Q: What is the target, and where is its site?

A: It is the UPF0102 protein NMB2089 from Neisseriales. The modelled site spans a helix, a strand and nearby loops. All structures and binding effects here come from structure prediction, not laboratory measurement.

Q: The target sequence is: MRLNHKQGEAGEDAALAFLQSQGCTLLARNWHCAYGEIDLIVKNGGMILFVEVKYRKNRQFGGVAYSISPSKLLKLQRSVEYYLQQNRLTNVPCRLDAVLIEGSRPPEWIQNITG

The starting minibinder, our first parent, is: SQQERFRKMKEETIELIKFLSDFFIERIEKGSSPSVVMLMKNNVVNNIKKLIRIIIAERKAQQ

The two are predicted to dock like this:
Amino acid sequence: MRLNHKQGEAGEDAALAFLQSQGCTLLARNWHCAYGEIDLIVKNGGMILFVEVKYRKNRQFGGVAYSISPSKLLKLQRSVEYYLQQNRLTNVPCRLDAVLIEGSRPPEWIQNITG
Amino acid sequence: SQQERFRKMKEETIELIKFLSDFFIERIEKGSSPSVVMLMKNNVVNNIKKLIRIIIAERKAQQ
């Protein structure tokens, strides 16, 4: 029996559990629209966080903890705009975050994604 | 090469800054919500900061 599918879900589950332990509540998981998808959407106080879950088996060289490609950022931004419009959210603070999952290590939360 | 990698990283980041800035201006002109405008401002600022870090790393690597 292969566990690769369950390990992928385990990483996303770990990211969500971590965010919930930090006071976030889940709004949507694996949210899809015509422009792309968003891994996790959570609420933290009055702020909505759009969270990318990144799965790393080992660290890559390059100096930055997280880097998002231009095409990925564009798709993410359009998806976020669609979510906000669909839910009529016009005056709520929002942020793009990432959670890095590396094996069974504690998740690493990167707030306000930096390239 | 390492120098070619720095050049590619700078080019990609500059291109993204141009795109995000144009996108940001378009959304302001069309009266987008405060949520959209603030999120897009953060995207532009973050990539400017990234470009600066790349330039600093490149110069250190040339020493």

Is R to Q at position 27, in the binder's first helix, likely to strengthen binding?

A: No, it probably weakens it. Neither parent nor mutant is placed reliably on the target, so contacts cannot explain this prediction.

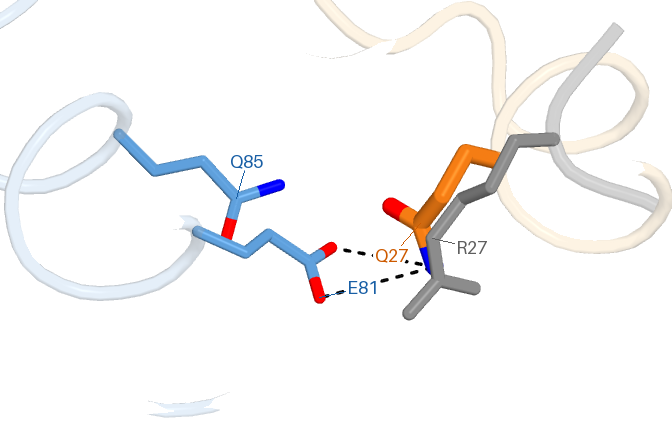
R to Q at position 27 with target E81 and Q85; close-ups show the old side chain gray, the new orange and target residues blue. Here and below, any dashes link polar atoms that lie close in one sampled model; the text goes by what most predictions agree on, which may be fewer bonds.

Q: Is L to F at position 39, in the second helix and without reliable contacts so far, likely to be harmful?

A: No, a large benefit is predicted, and this mutant becomes the parent. F39 nestles against target Q77, V80, C94 and L96. Its ring probably anchors the binder in this mostly nonpolar patch.

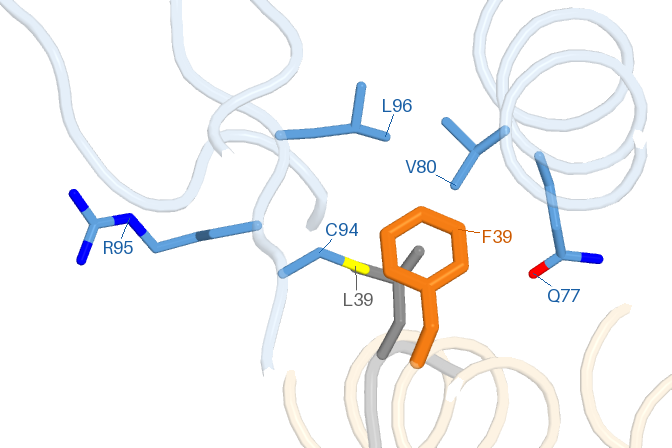
L to F at position 39, with target Q77, V80, C94 and L96.

Q: Binder S35 hydrogen-bonds to the target's loop backbone from L89 to V92. Should I prioritize S to Y at position 35?

A: No, predicted binding falls sharply, and the binder's placement becomes uncertain. Tyrosine probably cannot fit where serine tucks its hydroxyl.

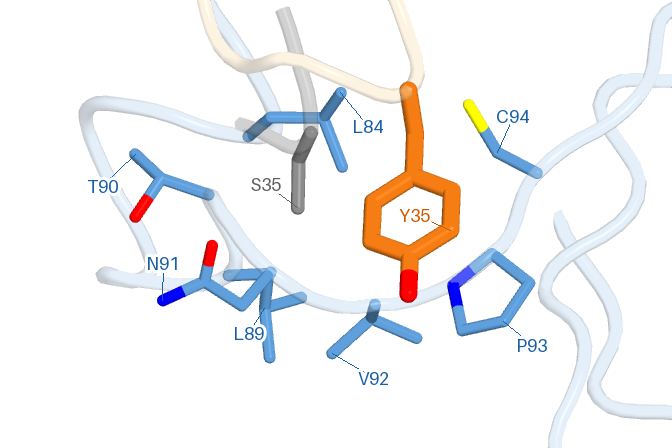
S to Y at position 35, with target L89, T90, N91 and V92.

Q: Binder P34, starting the second helix, grazes target T90 and N91. How does P to D at position 34 rank against the parent?

A: The parent is predicted to bind far more strongly. D34 makes a backbone hydrogen bond with target T90, but binder F23 and R27 lose their packing on target L74 and E81. Proline's rigidity may keep the helices aligned.

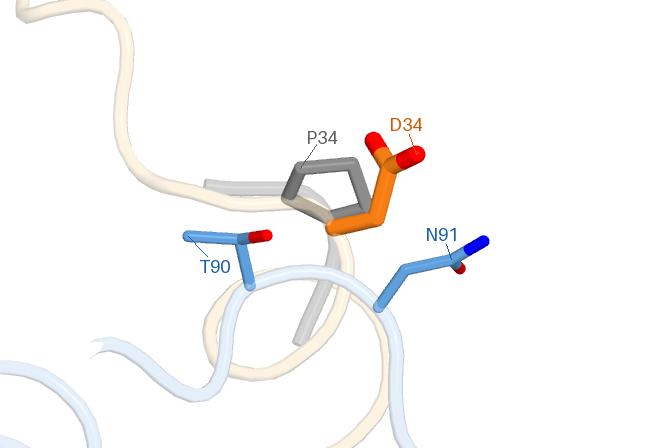
P to D at position 34, with target T90 and N91.

Q: Say we make S to N at position 32, a binder loop position with no lasting target contact. Gain, loss or no real change?

A: A predicted loss. N32 brushes target E81 and Q85, and binder F19 replaces F23 against target L74. These shifts offer no clear explanation.

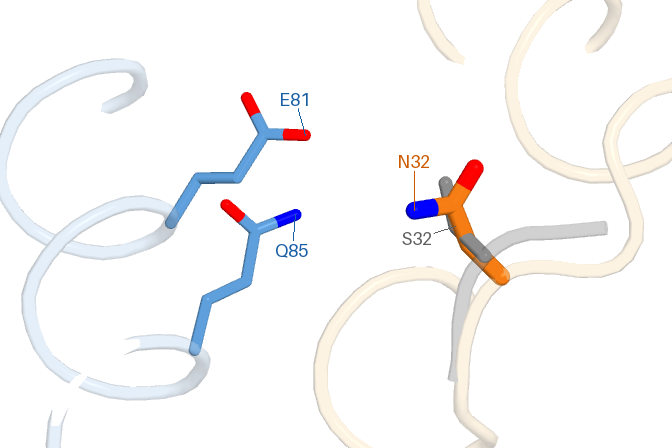
S to N at position 32, with target E81 and Q85.

Q: Binder L16, in the first helix, rests on target P70 and L74. Is L to W at position 16 likely to strengthen binding?

A: No, it is predicted to weaken it greatly. W16 keeps target P70 but trades L74 for L73, suggesting that the bulky ring cannot sit as leucine does.

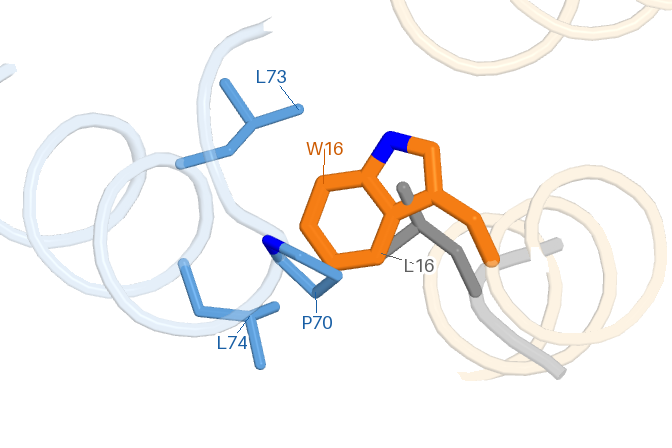
L to W at position 16, with target P70, L73 and L74.

Q: Binder N47, in the second helix, hydrogen-bonds to the backbone of target T114. Is N to D at position 47 likely to be harmful?

A: Yes, severe harm is predicted, with no dependable bound arrangement. Aspartate adds charge and lacks the amide hydrogens that this bond probably needs.

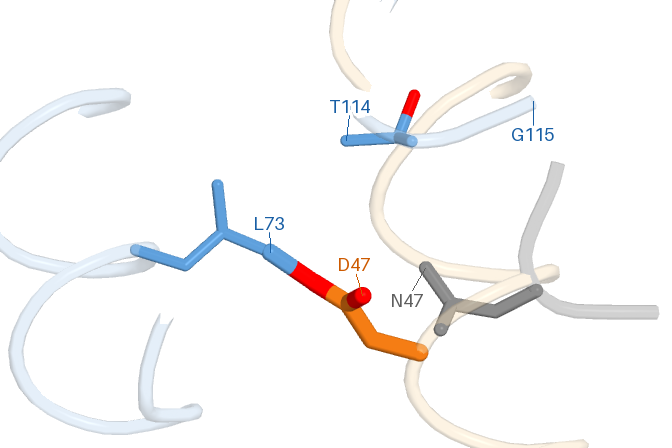
N to D at position 47, with target L73, T114 and G115.

Q: A turn away, binder N43 hydrogen-bonds to target Q77 and T114. Does N to Y at position 43 deserve priority?

A: No, expected binding drops steeply, and the mutant has no convincing placement. Tyrosine is probably too large to bridge those residues.

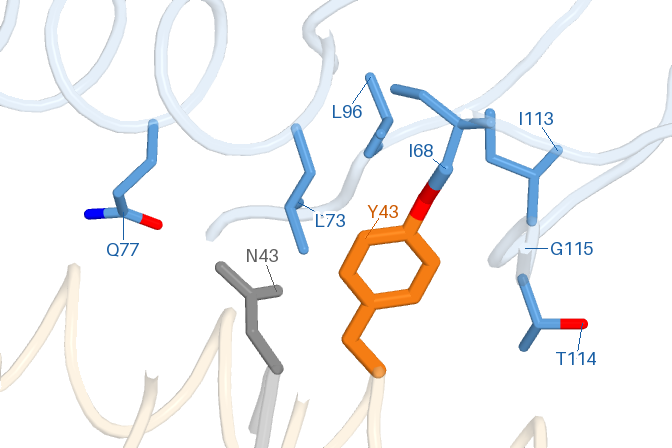
N to Y at position 43, with target L73, Q77, L96 and T114.

Q: Binder F39 contacts target Q77, V80, C94 and L96. Which binds more strongly, the parent or F to M at position 39?

A: The parent, by a wide predicted margin. Like leucine, methionine leaves the binding arrangement unresolved, suggesting that this patch needs the ring's shape as well as its nonpolar character.

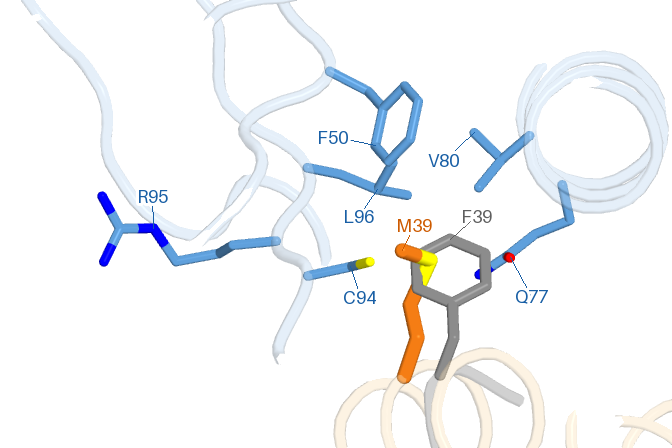
F to M at position 39, with target Q77, V80, C94 and L96.

Q: Binder R27 now lies against target E81, forming a salt bridge. With R to E at position 27, is there gain, loss or no change?

A: Loss, in the model. E27 puts a negative charge near target E81, probably turning attraction into repulsion.

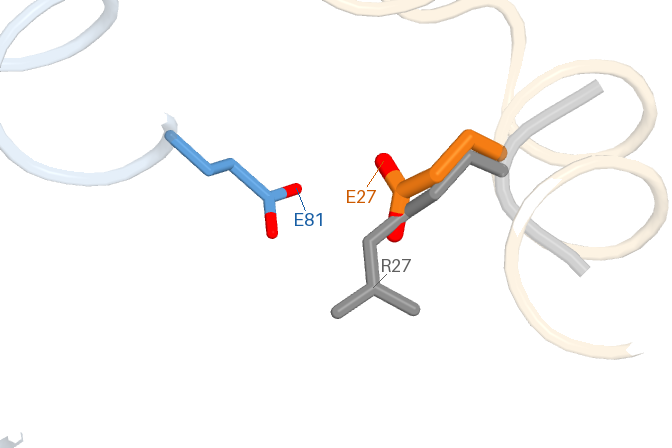
R to E at position 27, with target E81.

Q: Binder F19, in the first helix, has no consistent target contact. Is F to V at position 19 likely to strengthen binding?

A: Yes, a gain is predicted, and this mutant becomes the parent. V19 meets target L74, where a compact nonpolar side chain may fit more easily.

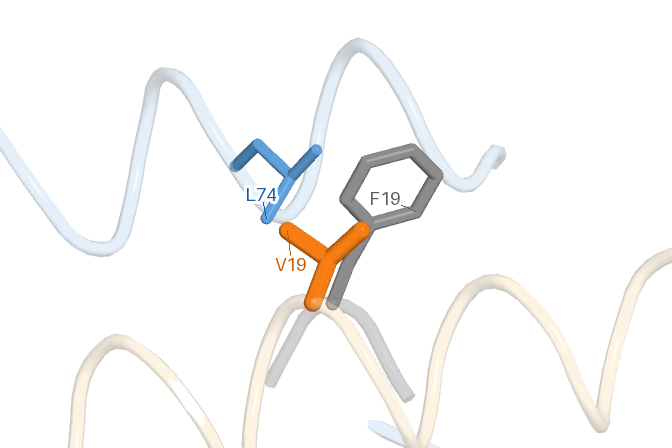
F to V at position 19, with target L74.

Q: Binder L16 still touches target P70 and L74. Is L to R at position 16 likely to hurt?

A: Yes, it is expected to hurt badly. R16 hydrogen-bonds to the backbone of target I68 and T114. Some packing appears elsewhere, but binder L20, V36 and M40 lose target L74, L84 and E81, respectively. Accommodating arginine probably shifts the interface.

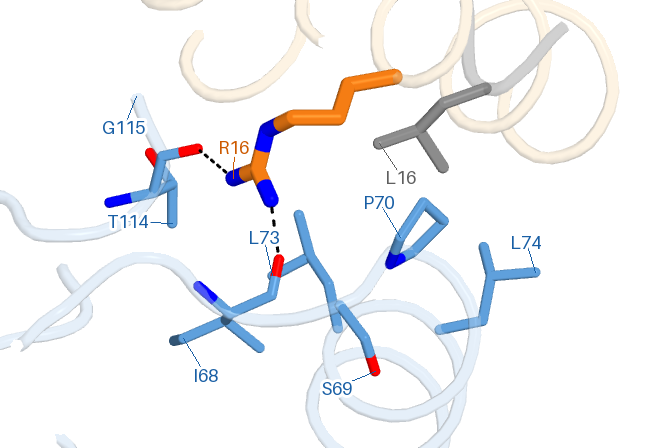
L to R at position 16, with target I68, P70, L74 and T114.

Q: In this parent, binder R27 pairs with target E81. Should I prioritize R to Q at position 27 here?

A: No, computed binding falls a long way. Neutral Q27 only skims target E81, and binder L20 leaves target L74. Binder K30 takes over the salt bridge, apparently without compensating.

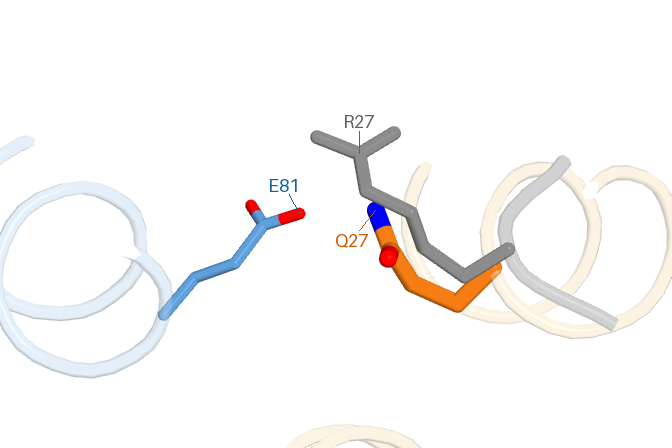
R to Q at position 27, with target E81.

Q: Binder L20, in the first helix, leans on target L74. How does L to A at position 20 rank against the parent?

A: The parent is modelled as much stronger. A20 scarcely reaches target L73 and Q77, and binder L16, F39 and M40 each lose a contact, despite new ones earlier in the first helix. Alanine probably leaves a gap that lets the binder shift.

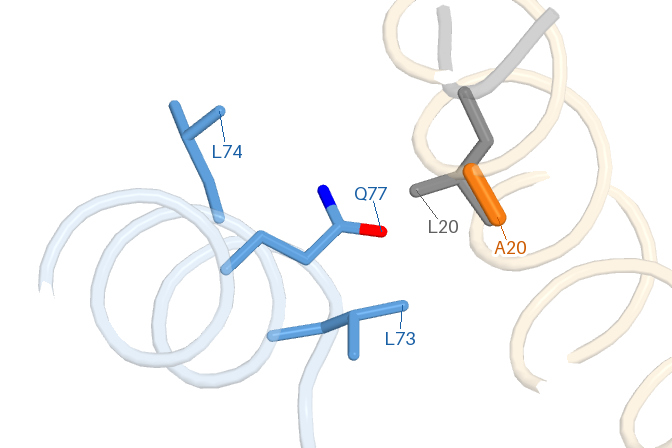
L to A at position 20, with target L73, L74 and Q77.

Q: Say we make N to L at position 47, where asparagine bonds to the backbone of target T114. Gain, loss or no real change?

A: A large predicted loss. L47 touches target T114 without the hydrogen bond, while binder L16 and L20 slip from target L74 to L73 and Q77. As with aspartate, the missing amide probably matters.

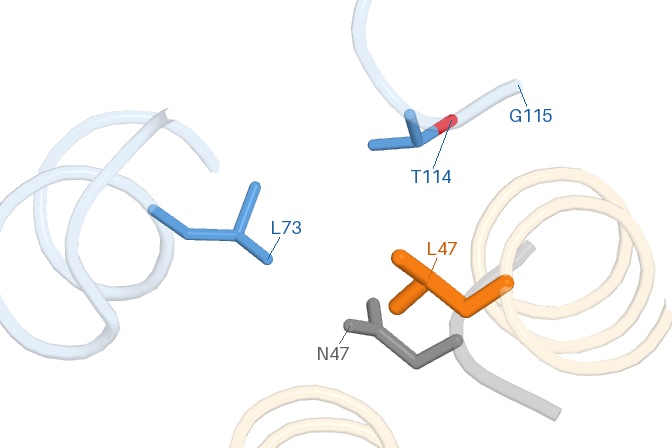
N to L at position 47, with target L73, T114 and G115.

Q: Is R to K at position 27, the partner of target E81, likely to strengthen binding?

A: No, weaker binding is predicted. K27 keeps both packing and salt bridge with target E81, so the contacts do not explain it. Arginine's broader charged group may pair better.

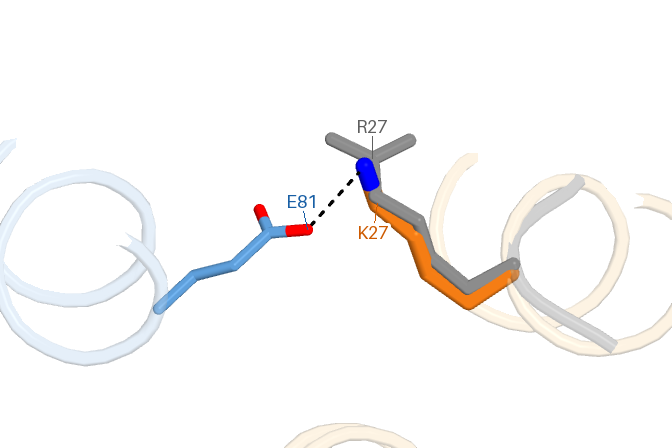
R to K at position 27, with target E81.

Q: Which design is best overall?

A: The one carrying L to F at position 39 and F to V at position 19. It has a confidently modelled interface and is predicted to bind far better than the start.

Its sequence is: SQQERFRKMKEETIELIKVLSDFFIERIEKGSSPSVVMFMKNNVVNNIKKLIRIIIAERKAQQ

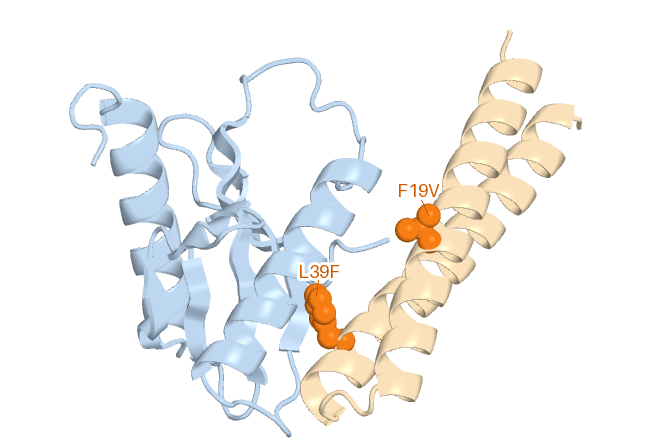
The final complex, with the target pale blue, the binder pale orange and the edited side chains at positions 19 and 39 as orange spheres.

Q: What does this target want from a binder?

A: In the binder's second helix, the predictions favor phenylalanine at 39 against target V80, C94 and L96. Around it they favor compact hydrogen-bonding side chains: S35 for the target loop around T90, N43 for target Q77 and T114, and N47 for the T114 backbone. Proline is preferred at 34, and serine at loop position 32.

In the first helix, they favor aliphatic L16, V19 and L20 around target L74, with arginine at 27 facing target E81.

They argue against bulky rings at 16, 35 and 43, arginine at 16 and alanine at 20, and against giving up the arginine at 27, the ring at 39 or the amide at 47.